# Reshaping an antibody interface against a DUF3144 protein

The target is a bacterial DUF3144 domain-containing protein, possibly one domain of a longer chain. The site is largely helical, mixing acidic side chains with exposed aromatic and aliphatic ones.

Target sequence: MTHDDRDNETWLLDATDEIVSAKAEIGFAAMTSIQRVTYCLWVADYGMRNAGDLTTAIDLFASFMRDGHVAAKEAGLPHSAHMFSLSIADLEARYLGLFDGVVNEIRAV

Starting antibody Fv: VH: QVQLVQSGAEVKKPGASVKVSCKASGYTRRVRGINWVRQAPGQGLEWMGEIIIPRGFTYYDEKFQGRVTMTRDTSISTAYMELSRLRSDDTAVYYCARNIFTYNGFTDYWGQGTTVTVSS VL: DIQMTQSPSFLSASVGDRVTITCRASQSISNRLAWYQQKPEKAPKRLIYKASNLLSGVPSRFSGSGSGTEFTLTISSLQPEDFATYYCQQYSLFSKTFGQGTKLEIK

In silico complex, binder last:
């Protein structure tokens, strides 16, 4: 197959569509560490890009920061682990700048 | 140029259904959510609901629950809003809208609006 | 759903006036409130997000304040282009309800 040329925003939305199906079928905890970190990233992305802060992200999945951090460490993903280690306020300020680095890291697996 | 392009005007009878489409073009094809908002003649804005990516996440205002269905076809970057059991007070302009937060705050994209007229 | 109540529904004012529009939420929305301006036959334009943050390009005569359940949009010195209808919108949950609107007309 040729190189996947999808931009990171499109890639994340496509990947999350599959992961939401898996989460509904087997539950969050039974998903792989890559699937879990990708889901938590989508939760952050939805909140930040639709609302400009993480309030709706917290409402959607209250533990997304903790679970994203745990999953990122399990998967050996330092940029993702760093992002999920931030305070809510710091992530709100920095998310748009961290996005591509985190997605590139996940896609490289 | 970023655009949301909606389907054309519709005239319907009471009891019918209408399905409005909203196609993202240009750099806005990376859609996380499409909101549907309507405005009756001389009236205010009324949020109807949102369809969120990934597929299957929909949130409807309780006023429309049971009558509205929002769907999407990502292969053609198109969202749909279907309103059933139409009545005369559903006459309105229907907008799709996408909001995205950037370093400069929100950037909002609105479709051109679709006029739906419900008359006997 | 969270209901948003604007007041007044109608406001008549002159160029140069200071005007204030208020919006109340049926439950706390923290600072998750936007203000929109809509001119006839145009899509709404967002002016303010997070209650008080002006979008790029919005004149500094517009200001917003409030948190929790009570919010205010202020225009410090009306200009001719400010005559329009104004809406608040909450976005603290998945629903994104609008207030009923305030029509601002020239006296």
């Amino acid at each position: 197959m040729t190189h996947d040329d999808r931009d990171n925003e499109t890639w994340l939305l496509d990947a999350t569509d599959e992961i939401v199906s898996a989460k509904a079928e087997i539950g969050f905890a039974a998903m792989t560490s890559i699937q879990r970190v990708t889901y938590c990233l989508w939760v952050a992305d939805y909140g930040m890009r639709n609302a400009g802060d993480l309030t709706t992200a917290i409402d959607l999945f209250a533990s997304f920061m903790r679970d994203g951090h745990v999953a990122a460490k399990e998967a050996g993903l330092p940029h993702s682990a760093h992002m999920f280690s931030l305070s809510i306020a710091d992530l709100e300020a920095r998310y748009l700048g961290l996005f591509d680095g985190v997605v590139n890291e996940i896609r490289a697996v | 140029q970023v655009q949301l392009v909606q389907s054309g005007a519709e005239v319907k009878k009471p009891g019918a259904s209408v399905k409005v489409s909203c196609k993202a073009s240009g750099y806005t094809r990376r859609v996380r959510g499409i909101n549907w908002v309507r405005q009756a003649p001389g009236q205010g804005l009324e949020w109807m609901g949102e369809i969120i990516i990934p597929r299957g996440f929909t949130y409807y205002d309780e006023k429309f629950q049971g009558r509205v269905t929002m769907t999407r076809d990502t292969s053609i970057s198109t969202a749909y809003m279907e309103l059933s059991r139409l009545r005369s007070d559903d006459t309105a302009v229907y907008y799709c809208a996408r909001n995205i937060f950037t370093y400069n705050g929100f950037t909002d994209y609105w479709g051109q609006g679709t006029t739906v007229t419900v008359s006997s | 759903d969270i209901q948003m109540t604007q007041s007044p529904s109608f406001l008549s004012a002159s160029v140069g006036d200071r005007v204030t529009i208020t919006c109340r939420a049926s439950q706390s929305i923290s600072n998750r409130l936007a203000w929109y301006q809509q001119k006839p036959e145009k899509a709404p334009k967002r002016l303010i997000y997070k209650a008080s943050n002006l979008l790029s390009g919005v004149p500094s005569r517009f200001s917003g304040s409030g948190s929790g359940t009570e919010f205010t949009l202020t225009i410090s010195s009306l200009q001719p282009e400010d005559f329009a209808t104004y809406y608040c919108q909450q976005y603290s949950l998945f629903s994104k309800t609008f207030g009923q609107g305030t029509k601002l007309e020239i006296k």

Every structure and binding outcome here comes from computation, and nothing is measured. Numbering runs sequentially along each chain. Antibody residues are marked heavy or light, and unmarked numbered residues belong to the target. Each round alters the running best, initially the starting Fv.

## Round 1: heavy glutamate 50 to leucine

Heavy Glu50, in CDR-H2, hydrogen-bonds to Tyr46. The binder bearing leucine is predicted to stick about as well as the running best, which stays unchanged. Leucine only grazes Tyr46, so that hydrogen bond seems dispensable here.

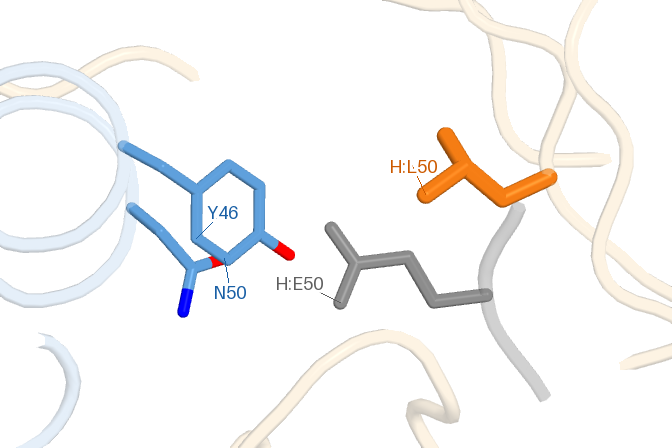
Heavy glutamate 50 to leucine near Tyr46 and Asn50, with the old side chain gray, the new one orange and target residues blue. Throughout, dashed lines are the polar contacts of just the one model drawn; only those that persist from model to model count as bonds in the text.

## Round 2: light arginine 32 to leucine

Light Arg32, in CDR-L1, lies against Asp53, forms a salt bridge with it and hydrogen-bonds to Thr55. The computed verdict on leucine is a loss. The variant cannot be placed reliably, but a hydrocarbon side chain plausibly suits this polar patch poorly.

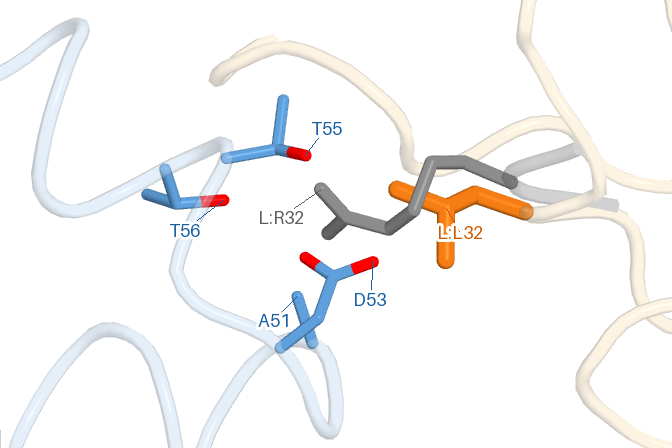
Light arginine 32 to leucine near Asp53 and Thr55.

## Round 3: heavy arginine 32 to tyrosine

Consider tyrosine in place of heavy Arg32, a CDR-H1 residue that pairs with Glu9 and Asp45 and touches Leu13 and the like-charged Arg49. Predicted affinity is lowered. No dependable pose emerges, though a neutral ring presumably cannot replace the salt bridges.

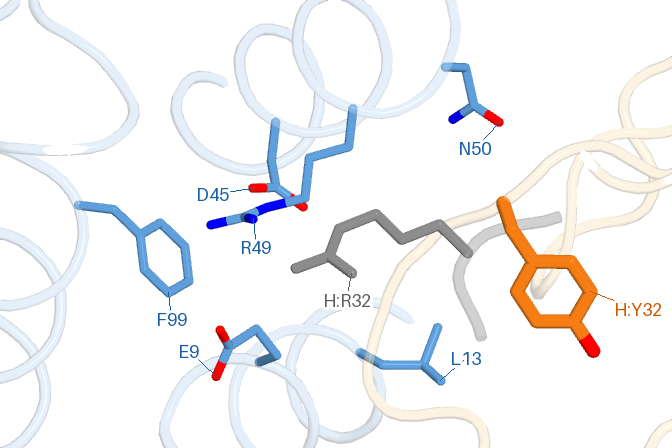
Heavy arginine 32 to tyrosine near Glu9, Asp45 and Arg49.

## Round 4: heavy asparagine 99 to glutamate

Heavy Asn99, in CDR-H3, just brushes Arg49 and Asn50. Computation gives weaker binding for glutamate. The resulting geometry is uncertain, and such faint original contacts do not explain the loss.

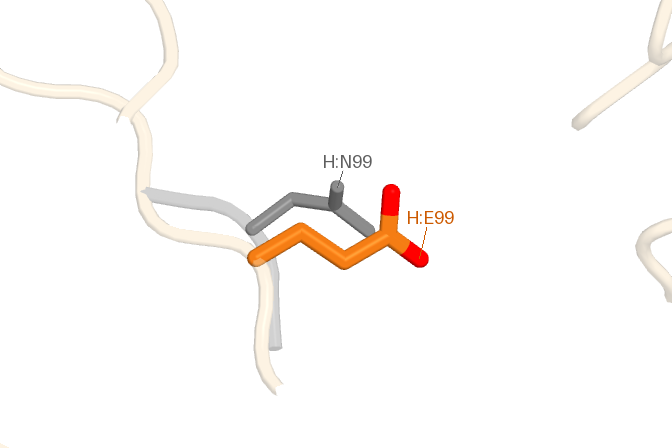
Heavy asparagine 99 to glutamate, with no target residue close enough to draw.

## Round 5: heavy phenylalanine 57 to glutamate

Heavy Phe57, in CDR-H2, rests on Val20 and Trp42. According to the structural model, glutamate increases binding, and this variant becomes the running best.

The glutamate merely skims Leu60, but other contacts shift. Heavy Arg30 reaches Leu13, heavy Arg32 meets Tyr46 and light Leu93 meets Asp59. Meanwhile, light Arg32 loses its Thr55 hydrogen bond and light Tyr91 leaves Ala51. The gain may come from this wider resettling.

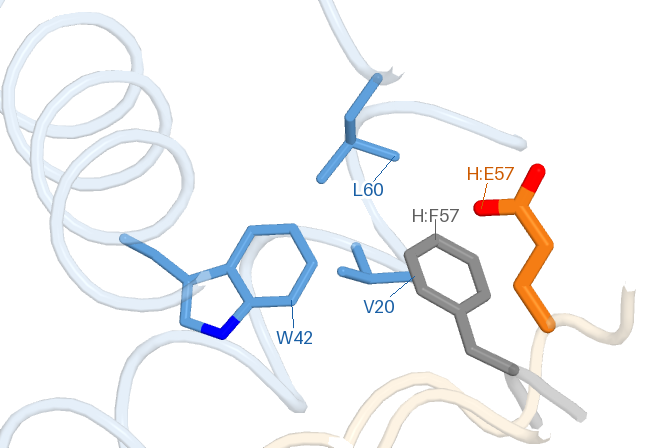
Heavy phenylalanine 57 to glutamate near Val20, Trp42 and Leu60.

## Round 6: heavy arginine 32 to tyrosine and heavy glycine 33 to alanine

Heavy Arg32 still bridges Glu9 and Asp45, while heavy Gly33 lightly touches Asn50. Given both swaps, predicted binding drops sharply. With no trustworthy pose, lost charge pairing is a likely cause, and the added methyl group's share is unknown.

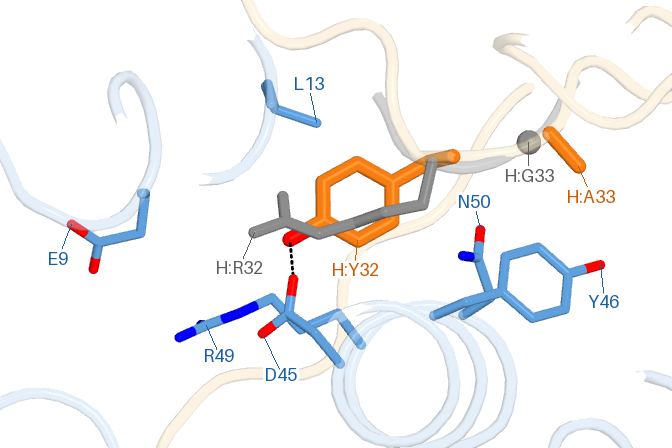
Heavy arginine 32 to tyrosine and heavy glycine 33 to alanine near Glu9, Asp45 and Asn50.

## Round 7: heavy arginine 30 to tyrosine and heavy isoleucine 52 to leucine

Heavy Arg30, in CDR-H1, forms salt bridges with Asp7 and Glu9. Heavy Ile52, in CDR-H2, nestles against Trp42 and Tyr46. The binder bearing both swaps is predicted to stick far worse than the running best. Its placement is unresolved, and lost charge, altered branching or both could be responsible.

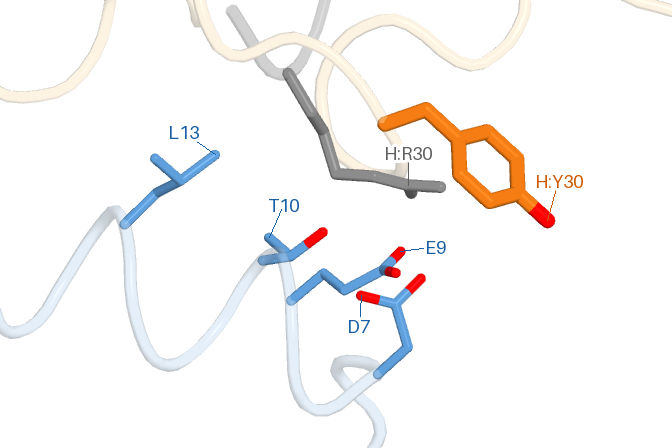
Heavy arginine 30 to tyrosine near Asp7, Glu9 and Leu13.

## Round 8: heavy asparagine 99 to glutamine and light tyrosine 91 to asparagine

Heavy Asn99 now hydrogen-bonds to the Asn50 backbone, and light Tyr91, in CDR-L3, to Asp53. The computed verdict is a gain, and both swaps join the running best.

Heavy Gln99 scarcely reaches Arg49 and Asn50, and light Asn91 grazes Thr55, but heavy Arg32 gains contact with Asn50. The benefit may be indirect, and neither swap can take sole credit.

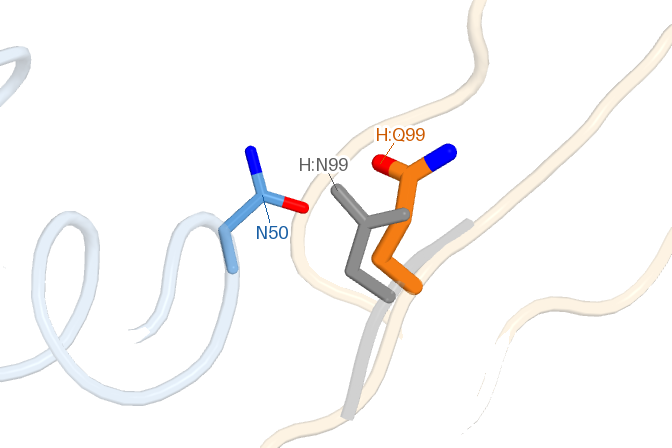
Heavy asparagine 99 to glutamine near Asn50.

## Round 9: heavy phenylalanine 101 to glutamine

Consider glutamine in place of heavy Phe101, which extends from CDR-H3 over Met48, Arg49, Gly52 and Leu96 and bonds backbone to backbone with Arg49. Expected affinity is lowered.

Glutamine keeps the Arg49 and Leu96 contacts but loses Met48 and Gly52. Heavy Tyr103 also loses its hydrogen bond to the Gly97 backbone, although heavy Pro54 gains contact with Asp17. The phenyl ring probably fits this surface better than a flexible amide.

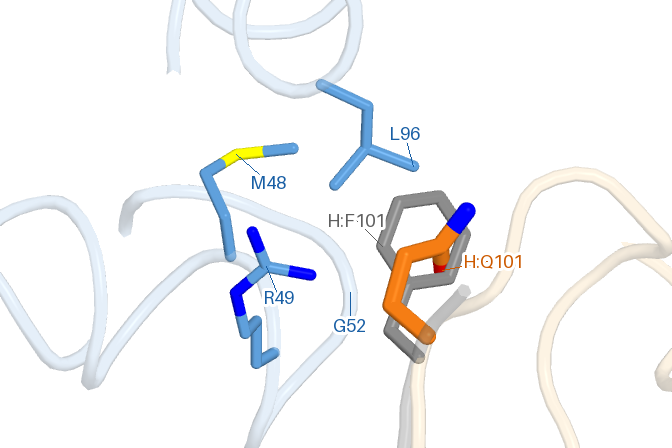
Heavy phenylalanine 101 to glutamine near Met48, Arg49, Gly52 and Leu96.

## Round 10: heavy arginine 32 to tyrosine

Heavy Arg32 now pairs with Asp45 and lies among Leu13, Tyr46, Arg49 and Asn50. Computation gives much weaker binding for tyrosine. The ring touches only Arg49, and heavy Arg30 loses its salt bridges to Asp7 and Glu9, suggesting that heavy Arg32 helps position the whole loop.

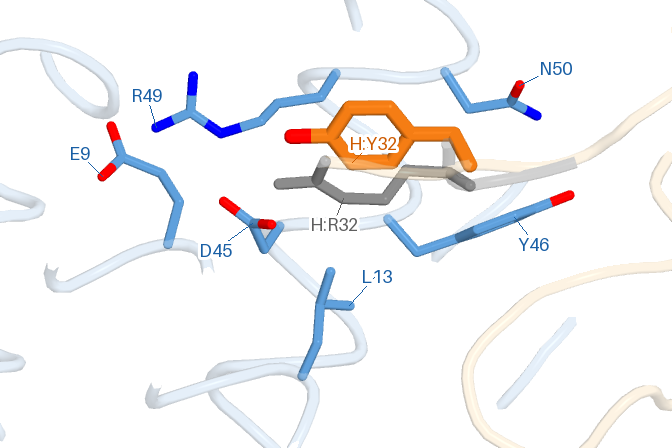
Heavy arginine 32 to tyrosine near Asp45, Tyr46 and Arg49.

## Round 11: light arginine 32 to threonine

Light Arg32 now leans on Thr55 and pairs with Asp59. According to the structural model, threonine leaves binding about the same, so the running best keeps arginine. Threonine retains the Thr55 contact, while heavy Ile52 slips off Trp42. Given leucine's earlier loss, polarity may matter more than charge here, although the surrounding design has also changed.

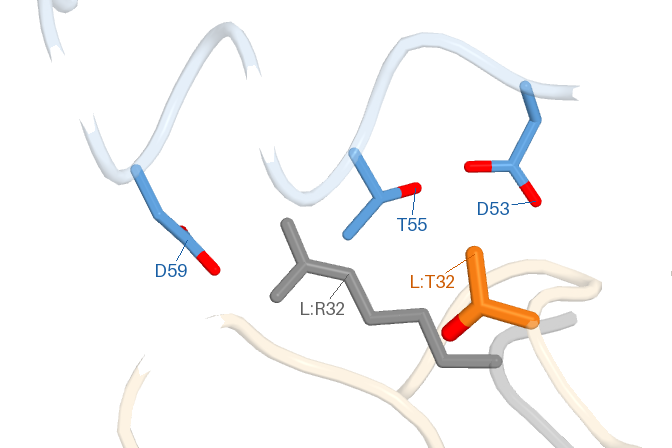
Light arginine 32 to threonine near Asp53, Thr55 and Asp59.

## Round 12: heavy isoleucine 100 to tryptophan and heavy phenylalanine 101 to tryptophan

Heavy Ile100 skims Arg49, while heavy Phe101 covers Met48, Arg49, Gly52 and Leu96. Given both swaps, modelled binding drops. Heavy Trp100 adds no contact, and heavy Trp101 covers the same patch but loses the backbone bond to Arg49. Extra bulk at either position may displace the loop.

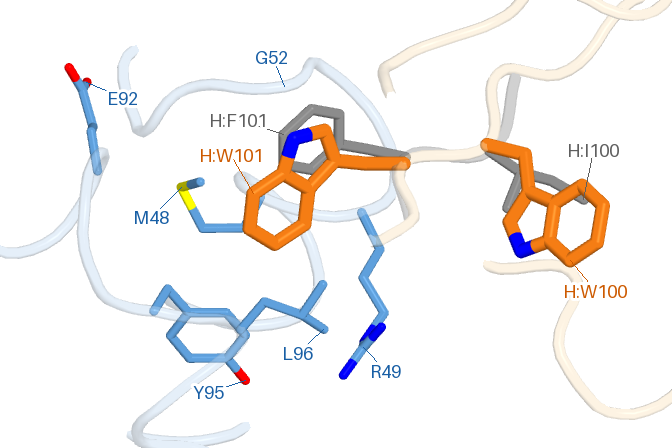
Heavy isoleucine 100 and heavy phenylalanine 101, each to tryptophan, near Met48, Arg49 and Leu96.

## Round 13: heavy glutamate 50 to phenylalanine and light lysine 50 to valine

Heavy Glu50 now hydrogen-bonds to Tyr46 and Asn50. Light Lys50, in CDR-L2, touches Asp53 and forms a salt bridge with Glu92. The binder bearing both swaps is expected to stick far worse than the running best. No reliable complex emerges. Neither new side chain can make those polar bonds, a plausible cause, but their effects cannot be separated.

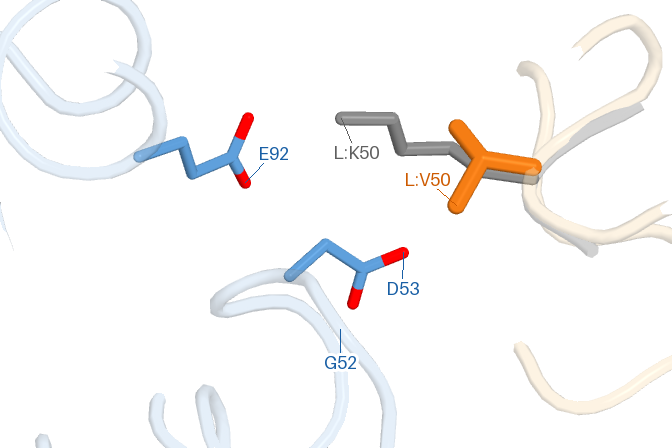
Light lysine 50 to valine, laid onto the earlier design's pose, near Gly52, Asp53 and Glu92.

## Round 14: light leucine 93 to phenylalanine

Light Leu93, in CDR-L3, fits against Tyr46, Asp59 and Leu60, and its backbone hydrogen-bonds to Asp59. The computed verdict on phenylalanine is a large loss. The new residue keeps all these contacts and adds Thr56, so contacts alone do not explain the result. The rigid ring may crowd the site.

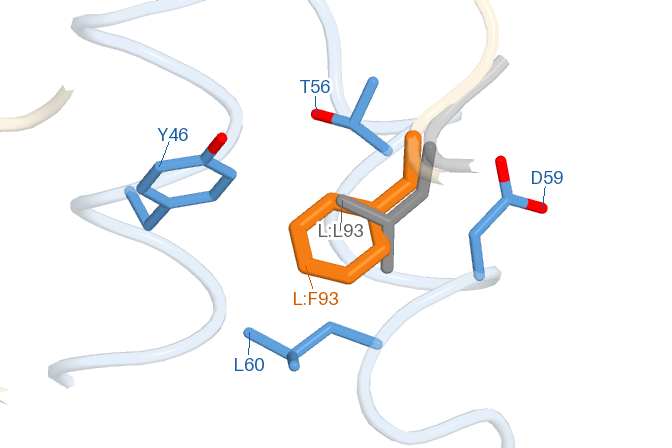
Light leucine 93 to phenylalanine near Tyr46, Thr56, Asp59 and Leu60.

## Round 15: heavy arginine 55 to serine

Consider serine in place of heavy Arg55, a CDR-H2 residue that touches Val20 and has no salt bridge to the target. Predicted affinity is greatly raised, making this the running best.

Serine still touches Val20. Heavy Pro54 gains contact with Thr16, heavy Glu57 reaches Val20, and the backbone of heavy Gly33 hydrogen-bonds to Asn50. A shorter side chain probably lets both loops settle closer.

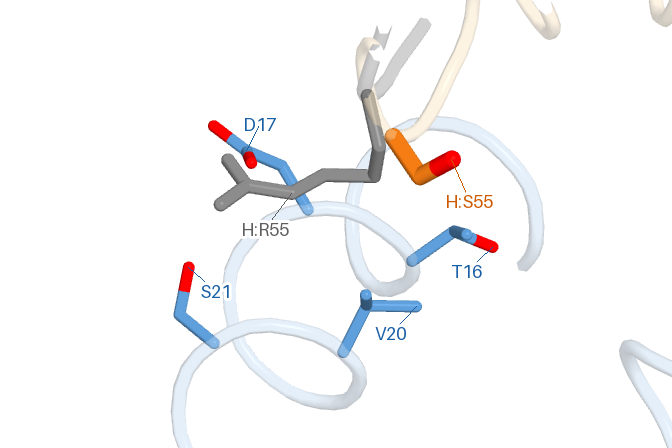
Heavy arginine 55 to serine near Thr16, Asp17 and Val20.

## Round 16: heavy glutamate 50 to aspartate

Heavy Glu50 bonds to Tyr46 and Asn50, and aspartate offers the same charge on a shorter stalk. Computation gives weaker binding.

Aspartate hardly reaches Tyr46. Heavy Gly33 loses Asn50, heavy Glu57 loses Val20 and light Tyr49 loses Gly52, while heavy Phe106 gains Gly52 and light Leu93 gains Thr56. Since leucine is tolerated in the starting design, the cost may lie in holding a charge here without its hydrogen-bond partners.

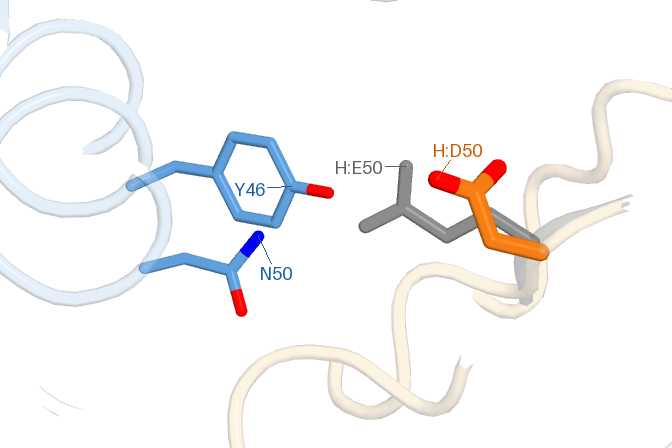
Heavy glutamate 50 to aspartate near Tyr46 and Asn50.

## The resulting design

The overall best comes from round 15 and is predicted to bind far better than the start, with a confidently modelled interface. It carries heavy arginine 55 to serine, heavy phenylalanine 57 to glutamate, heavy asparagine 99 to glutamine and light tyrosine 91 to asparagine.

Final sequence: VH: QVQLVQSGAEVKKPGASVKVSCKASGYTRRVRGINWVRQAPGQGLEWMGEIIIPSGETYYDEKFQGRVTMTRDTSISTAYMELSRLRSDDTAVYYCARQIFTYNGFTDYWGQGTTVTVSS VL: DIQMTQSPSFLSASVGDRVTITCRASQSISNRLAWYQQKPEKAPKRLIYKASNLLSGVPSRFSGSGSGTEFTLTISSLQPEDFATYYCQQNSLFSKTFGQGTKLEIK

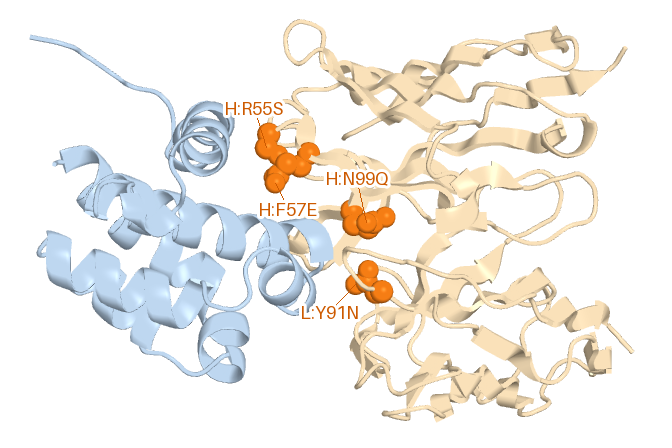
The final complex, with the target pale blue, the binder pale orange and side chains that differ from the start as orange spheres.

## What this target wants from a binder

The predictions favor arginine at heavy 32, facing Glu9 and Asp45. Heavy Arg30 and light Lys50 also meet acidic partners, though they are tested only in paired swaps. At heavy 50, glutamate reaches Tyr46 and Asn50 and is preferred to aspartate. Light 32 accepts arginine or threonine.

For packing, the models favor phenylalanine at heavy 101 against Met48 and Leu96, and leucine at light 93 against Tyr46 and Leu60. Near Val20, they prefer a small serine at heavy 55 and glutamate over phenylalanine at heavy 57. Heavy Gln99 and light Asn91 are supported only together.

The predictions argue against tyrosine at heavy 32, leucine at light 32, glutamate at heavy 99, glutamine at heavy 101, phenylalanine at light 93 and paired tryptophans at heavy 100 and 101. Overall, they favor matched charges and close fit over added aromatic bulk.